Fitting a nanobody to a YcfA family protein

The surface in question, on a YcfA family protein, takes in parts of two helices, a loop leading into one of them, and a turn between two strands. It mixes acidic, basic and hydrophobic side chains.

The target sequence: MTKIPRSVKPAELVRALKKEGFVVDRQTGSHARLKHPDGRATSIALHPKPVFHGTLRKILKEVDVSVEILQKLLK

The starting nanobody: EVQLVESGGGLVQPGGSLRLSCAASGFTISKYSMSWVRQAPGKGLEWIGRIYVFGLADYNPSLKSLVTISRDNSKNTLYLQMNSLRAEDTATYYCARGAIRGGIRADIWGQGTTVTVSS

The two are predicted to dock like this:
């Protein structure tokens, strides 16, 4: 199993998910709500620090994206 | 009307290759994650793999060396290439719209196409 990255910032994660067809549905200043046409959705806290690995695991489960695929989306 | 129609199944000899097609209508295939699933006689559903919207695929680790998923967006069609087929690959093969891994979240399924691997 590929190790979860520990250096992914919220902005990078949002950009990666947009490549997979997610769109920002709503932003409340501190959070972005991302939705996909197929019904997947998540919320991402917007801050300059990397996403905590526990939070990143939760987001990846909600968007049904493996760590391996996320690493490819980040490139 | 949203529809998926598989084709290309049939009888094939062990060691042979086969490409299955899944024609989509009523929606644009490139806007959705798309999956292939199979069901051998008397067994449950087995996930084969998925192609993501951005164009990469992931696969069931046990099948990864034997299968390739692709799509042709101009024909609105999903493909499953299967190689080195064995008797245990005999199954009904379904395409599905949705993000299927670790559970079934597909909202549209095809009727299936049957592949029989026999001497």
């Amino acid at each position: 199993m590929t190790k979860i990255p520990r250096s992914v910032k919220p902005a990078e994660l949002v950009r990666a998910l947009k490549k997979e067809g997610f769109v920002v549905d709503r932003q409340t200043g501190s959070h972005a709500r991302l939705k996909h046409p197929d019904g997947r959705a998540t919320s991402i806290a917007l801050h300059p620090k990397p996403v905590f690995h526990g939070t990143l695991r939760k987001i990846l489960k909600e968007v049904d994206v493996s760590v391996e695929i996320l690493q490819k989306l980040l490139k | 009307e949203v529809q998926l129609v598989e084709s290309g199944g049939g009888l094939v000899q062990p060691g042979g290759s086969l490409r299955l097609s899944c024609a989509a209508s009523g929606f644009t295939i490139s806007k959705y994650s798309m999956s292939w699933v199979r069901q051998a006689p008397g067994k449950g559903l087995e996930w084969i793999g998925r192609i993501y919207v951005f164009g990469l695929a992931d696969y069931n680790p046990s099948l990864k060396s034997l299968v390739t998923i692709s799509r042709d967006n101009s024909k609105n069609t999903l493909y499953l290439q299967m190689n080195s087929l064995r008797a245990e690959d005999t199954a009904t093969y379904y395409c599905a719209r949705g993000a299927i891994r670790g559970g079934i979240r597909a909202d549209i399924w095809g009727q299936g196409t049957t592949v029989t691997v026999s001497s």

A script made each variant from the incumbent, the best design up to that point. All the structures and effects on binding described here came from computer prediction, with nothing measured at the bench. Residues are numbered sequentially along each chain, without an antibody numbering scheme, and CDR1, CDR2 and CDR3 are the nanobody's three binding loops.

The first change was F54A, in CDR2. The phenylalanine had no contacts to speak of, since the starting design could not be placed reliably on the target. Swapping in alanine was predicted to make a stronger binder, and this became the incumbent. The backbone of A54 formed a hydrogen bond with target E20, suggesting that a smaller side chain helped the loop settle there.

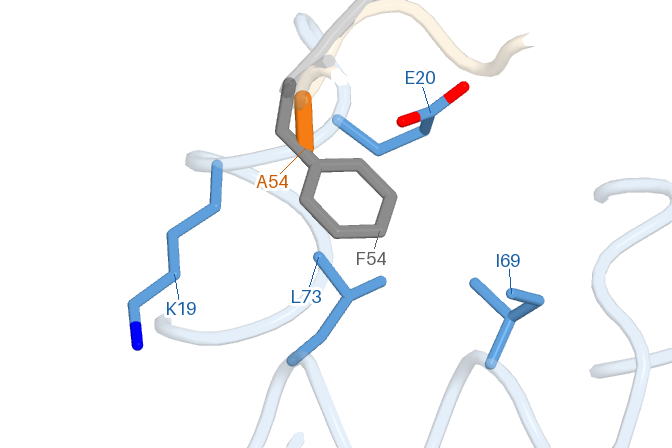
F54A near target K19, E20, I69 and L73, with the old side chain in gray, the new one in orange and target residues in blue. Throughout, dashed lines are the polar contacts of just the one model drawn; the text goes by what most predictions agree on, which may be fewer bonds.

S33L replaced a CDR1 serine that had no consistent contact with the target. The S33L form was modelled as gripping far more tightly, and it was kept. The leucine lay against target R40, while binder Y52 gained a hydrogen bond to the backbone of target D64 and binder K64 a salt bridge to target E68. Leucine probably suited the hydrocarbon stem of the arginine, steadying the wider interface.

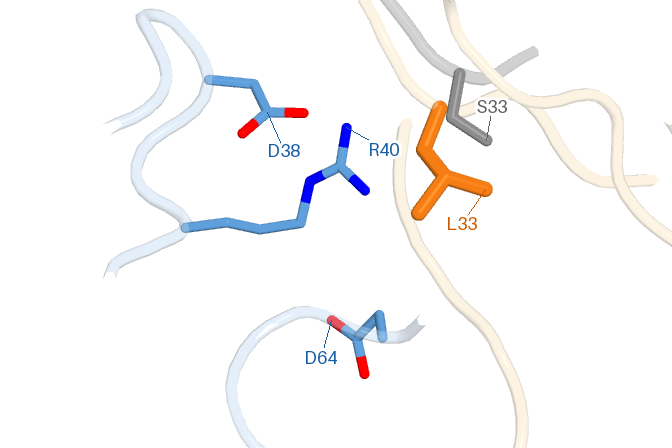
S33L beside target D38, R40 and D64.

A99P altered a CDR3 alanine that rested against target D64. The computed call was that binding went down, so alanine stayed. Proline reached target D38, R40 and D64, and new contacts appeared in CDR1 and CDR3, but the salt bridge to target E68 disappeared. Proline's rigid backbone may have cost more than the added contacts repaid.

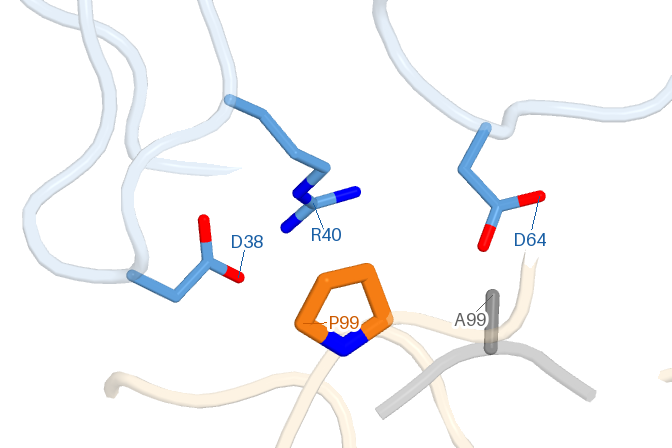
A99P with target D38, R40 and D64.

I100T changed the next CDR3 residue, which had no lasting hold on the target. Binding was expected to be essentially unaltered, and the incumbent stood. Threonine found no partner either, which likely explains the indifference.

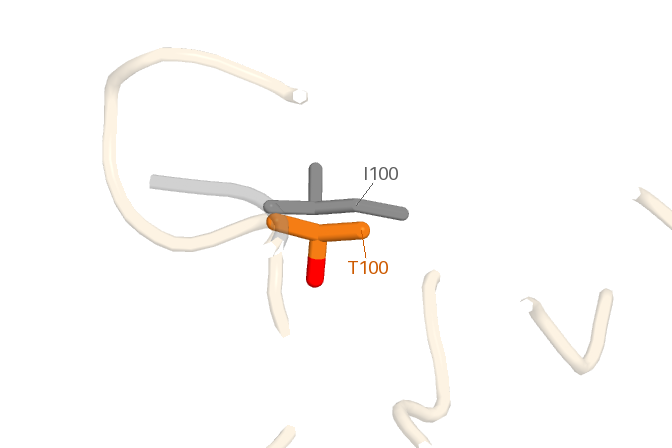
A close-up of I100T in the binder.

Y52H and L56Q came together in CDR2. Y52 had nestled against target E20, V65 and I69 and hydrogen bonded to the backbone of target D64 and S66, while L56 had covered target I69, K72 and L73. The model said the pair greatly weakened the interface, and it was dropped. The binder no longer had a dependable placement. Two more polar residues probably suited this hydrophobic patch poorly, though the variant could not apportion the blame.

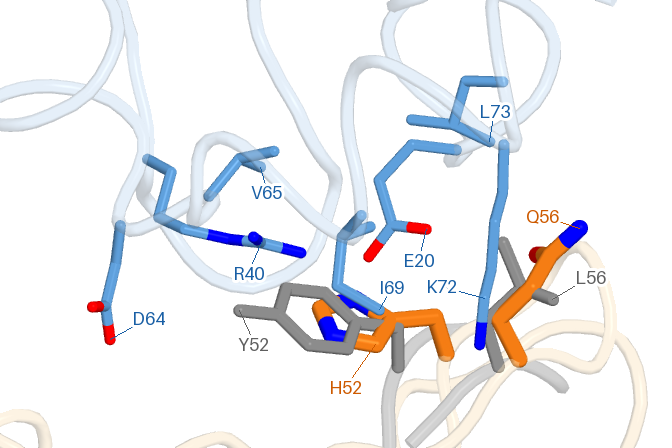
Y52H and L56Q among target E20, D64, V65, I69, K72 and L73.

L33N exchanged the leucine lying against target R40 for a polar residue of similar size. This variant seemed, in the prediction, to bind less strongly than the incumbent. Asparagine only grazed target E20 and R40, and binder Y52 lost its bond to the target D64 backbone. Leucine stayed, its nonpolar surface apparently mattering beyond size alone.

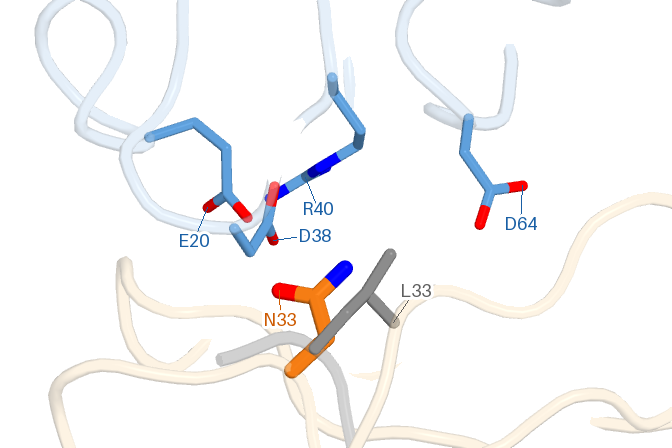
L33N near target E20, D38, R40 and D64.

A54F put phenylalanine back where the binder's backbone bonded to target E20, now with L33 present. The swap left a weaker predicted binder and was discarded. The backbone bond survived and the ring touched target K19 and L73, but binder L56 lost its own contact with L73. The ring may have displaced a better-fitting neighbor.

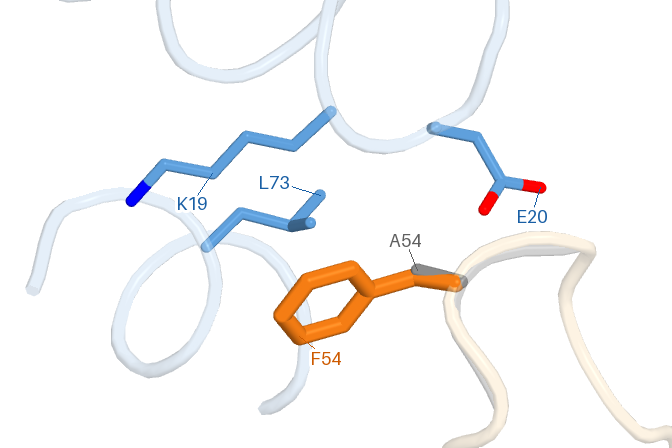
A54F beside target K19, E20 and L73.

Y52S removed the CDR2 ring that met target E20, V65 and I69, at the position bonded to the target backbone at D64 and S66. The serine form was computed to grip far less tightly and was rejected. No convincing arrangement of the complex remained. With binder L56 untouched, this implicated the tyrosine itself, whose reach and broad face serine presumably could not replace.

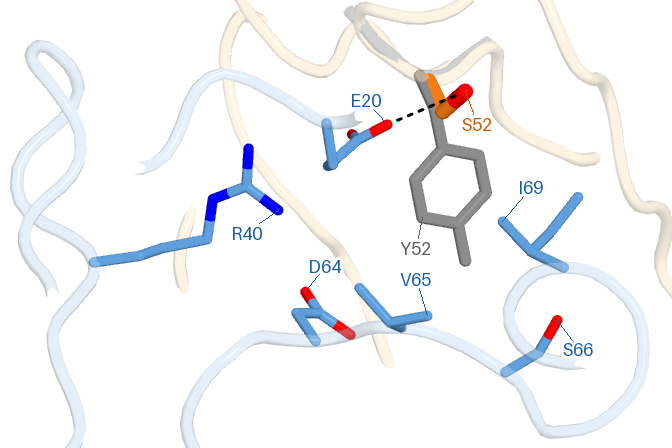
Y52S with target E20, R40, D64, V65, S66 and I69.

L33F and D58N changed both the CDR1 leucine against target R40 and a CDR2 aspartate that hydrogen bonded to target S66 and touched I69. Here the call was that predicted binding fell sharply, and neither change was kept. The binder's position became uncertain. Added bulk, lost charge or both could have been responsible.

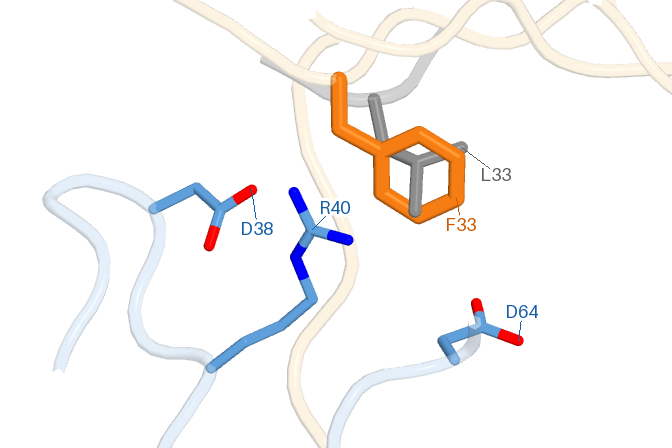
L33F near target D38, R40 and D64.

L33Y placed a tyrosine at that same contact with target R40. Given this change, the model expected diminished binding, so leucine remained. Tyrosine still met R40 and hydrogen bonded to both the side chain and backbone of target D64, while binder Y52 lost its bond to that backbone. The larger residue may have unsettled the existing fit in making bonds of its own.

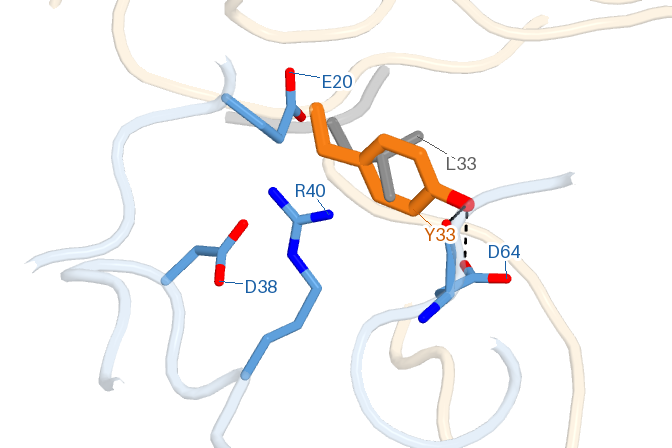
L33Y among target E20, D38, R40 and D64.

A99H enlarged the CDR3 alanine resting against target D64. According to the model, it weakened the interface, and it was set aside. Histidine kept the contact and added a hydrogen bond to D64, but binder Y52 again lost its bond to that residue's backbone. As with proline, a local gain seemed to disturb the fit elsewhere.

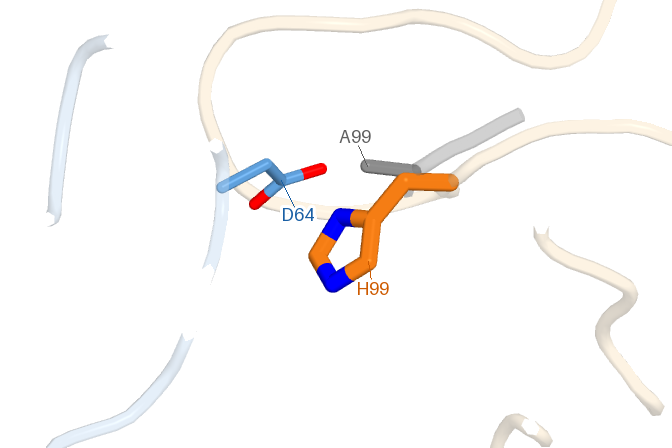
A99H beside target D64.

K31R changed a CDR1 lysine that only brushed target H36 and D38. The variant appeared in the prediction to bind about as strongly as the incumbent, and lysine stayed. Arginine made the same faint contacts, as seemed reasonable for another long, positive side chain.

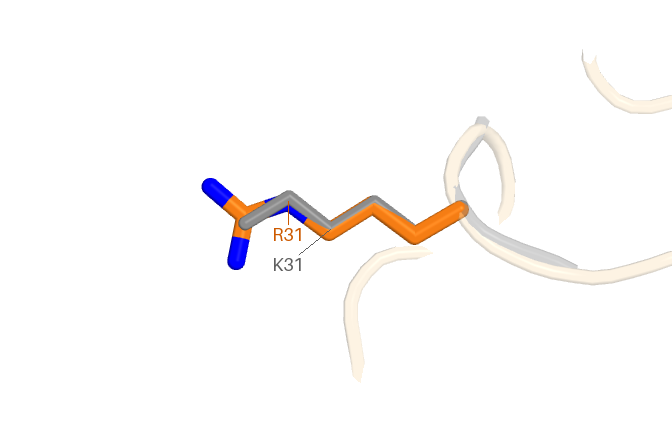
A close-up of K31R in the binder.

A54K introduced a positive charge at the CDR2 position whose backbone bonded to target E20. Swapping in lysine was predicted to leave a much weaker binder, so alanine was retained. The complex lost any well-defined arrangement, despite the nearby acid. Taken with phenylalanine, this suggested that the position favored a small side chain.

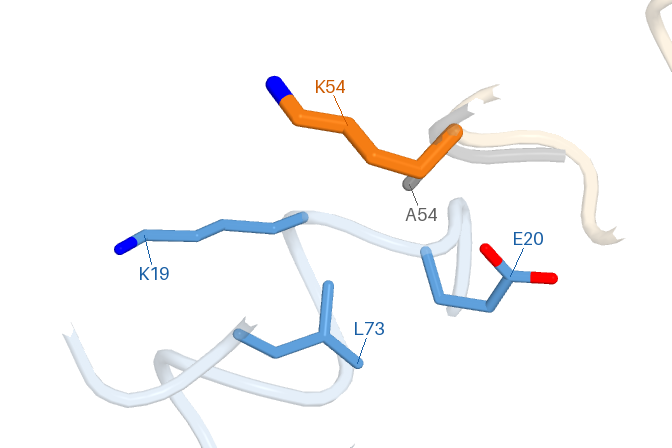
A54K near target K19, E20 and L73.

G98R replaced a CDR3 glycine that had no regular contact with the target. The G98R form was modelled as gripping far more tightly and became the incumbent. Arginine lay along target D38, R40 and D64 and formed a salt bridge with D64. Binder K31 gained a backbone hydrogen bond to target H36, and binder Y32 met target H36 and P37.

The two acids probably offset the like charge of target R40. The gain came even though binder Y52 lost its bond to the target D64 backbone, binder A99 left D64, and the salt bridge to target E68 broke, so none of those contacts was indispensable.

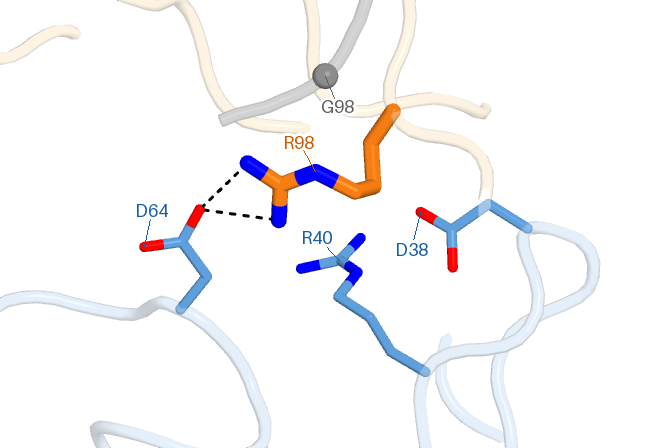
G98R with target D38, R40 and D64.

R98Y put a neutral ring in place of the arginine that spanned target D38, R40 and D64. The computed verdict was that binding dropped, and arginine stayed. Tyrosine touched the same residues and hydrogen bonded to D64, which also gained a salt bridge from binder R105. However, binder Y32 left target H36 and P37, and binder L33 left target R40. Filling the space was apparently insufficient without arginine's charge or flexibility.

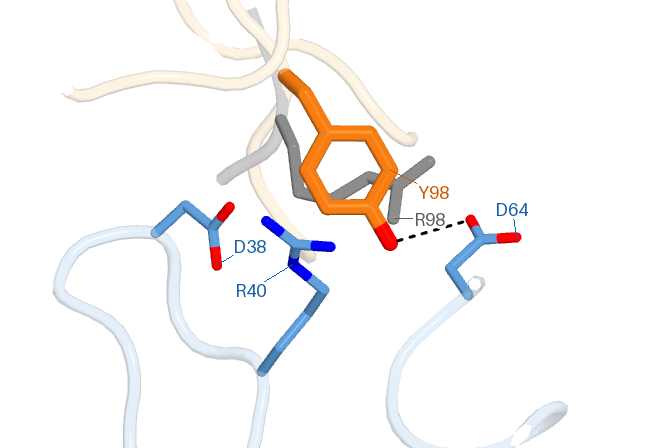
R98Y beside target D38, R40 and D64.

A99R changed an alanine that by now only skimmed target D38. The model expected greatly diminished binding, and the variant was discarded. Arginine did no more than skim D38 itself. The salt bridge to target E68 returned, but binder K31 and Y32 lost their contacts at target H36 and P37. Once more, replacing this alanine seemed to disrupt other parts of the interface.

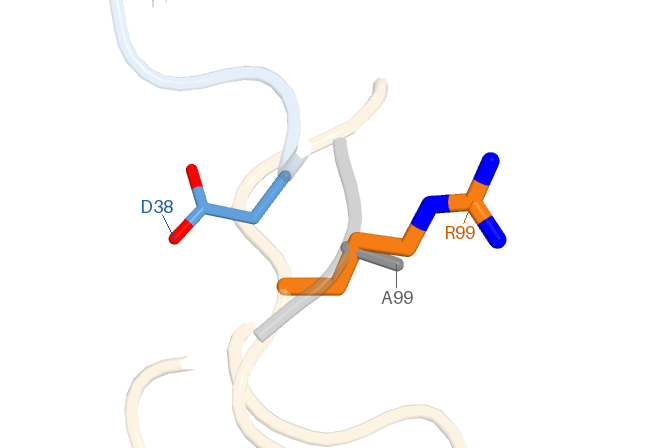
A99R near target D38.

D58E and I100V were made together. In CDR2, D58 had hydrogen bonded to target S66 and touched I69. In CDR3, I100 now shared a backbone-to-backbone hydrogen bond with target D38 and lay against G39 and R40. The model said the pair strengthened the interface, and both changes were carried forward.

Binder E58 kept the S66 bond but no longer touched I69, and it sat near the like charge of target E68. Binder V100 kept the D38 bond and the G39 contact, while binder L33 drew away from target R40 and D64. These contacts did not explain the improvement, and neither change could be credited alone.

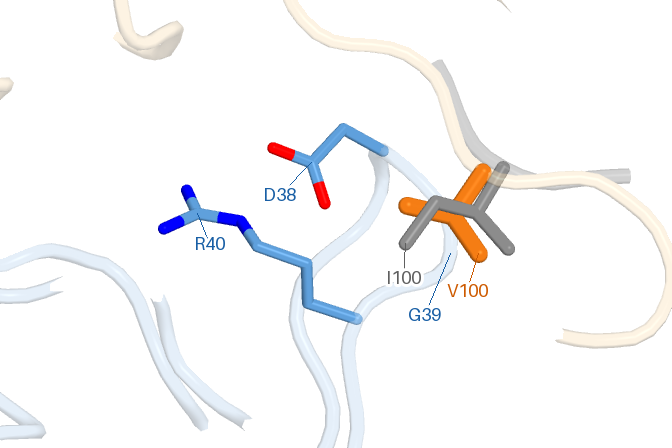
I100V with target D38, G39 and R40.

R105N replaced a CDR3 arginine that formed a salt bridge with target D64. The variant's predicted binding seemed about as strong as the incumbent's, and it was not adopted. Asparagine made no stable contact, and binder R98 lost some packing against target D38 and D64. R98 did keep its own salt bridge, which may have made the one from R105 dispensable.

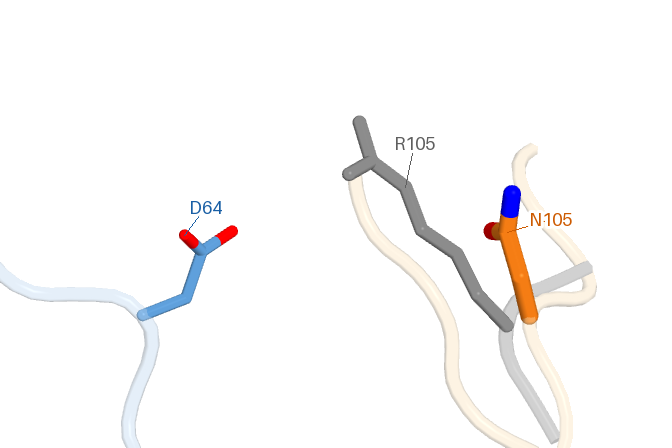
R105N beside target D64.

The best design overall carried S33L, F54A, D58E, G98R and I100V. It had a confidently modelled interface and was predicted to bind far better than the starting nanobody.

Its sequence: EVQLVESGGGLVQPGGSLRLSCAASGFTISKYLMSWVRQAPGKGLEWIGRIYVAGLAEYNPSLKSLVTISRDNSKNTLYLQMNSLRAEDTATYYCARRAVRGGIRADIWGQGTTVTVSS

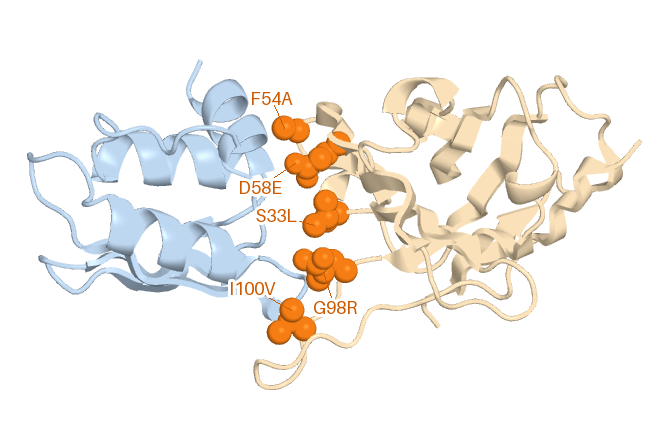
The whole final complex, with the target in pale blue, the binder in pale orange and side chains that differ from the start as orange spheres.

Against the target's helices, the predictions favored a CDR2 with tyrosine at 52, covering target E20, V65 and I69 and bonding to the backbone of S66. They also favored a small residue at 54, where the backbones of binder V53 and A54 met target E20. Binder L56 covered target I69, K72 and L73, and binder E58 bonded to target S66, although neither position was varied alone.

Around the target's turn and its D64, the predictions favored arginine at binder position 98, which joined binder R50 and the more dispensable R105 in pairing with that acid. Binder K31, Y32 and V100 held the turn through backbone bonds and packing. Leucine was the best residue tried at binder position 33, even though its contact with target R40 later faded, and alanine was best at 99.

The changes to avoid, on these predictions, were removing the binder's tyrosine at 52, enlarging 54 or 99, and putting a polar or aromatic residue at 33. Positive charge helped where it reached an acid, as at 98, and hurt at 54 and 99 despite acids nearby. Extra contacts from a new side chain were a poor guide by themselves, because they often came with losses elsewhere in the interface.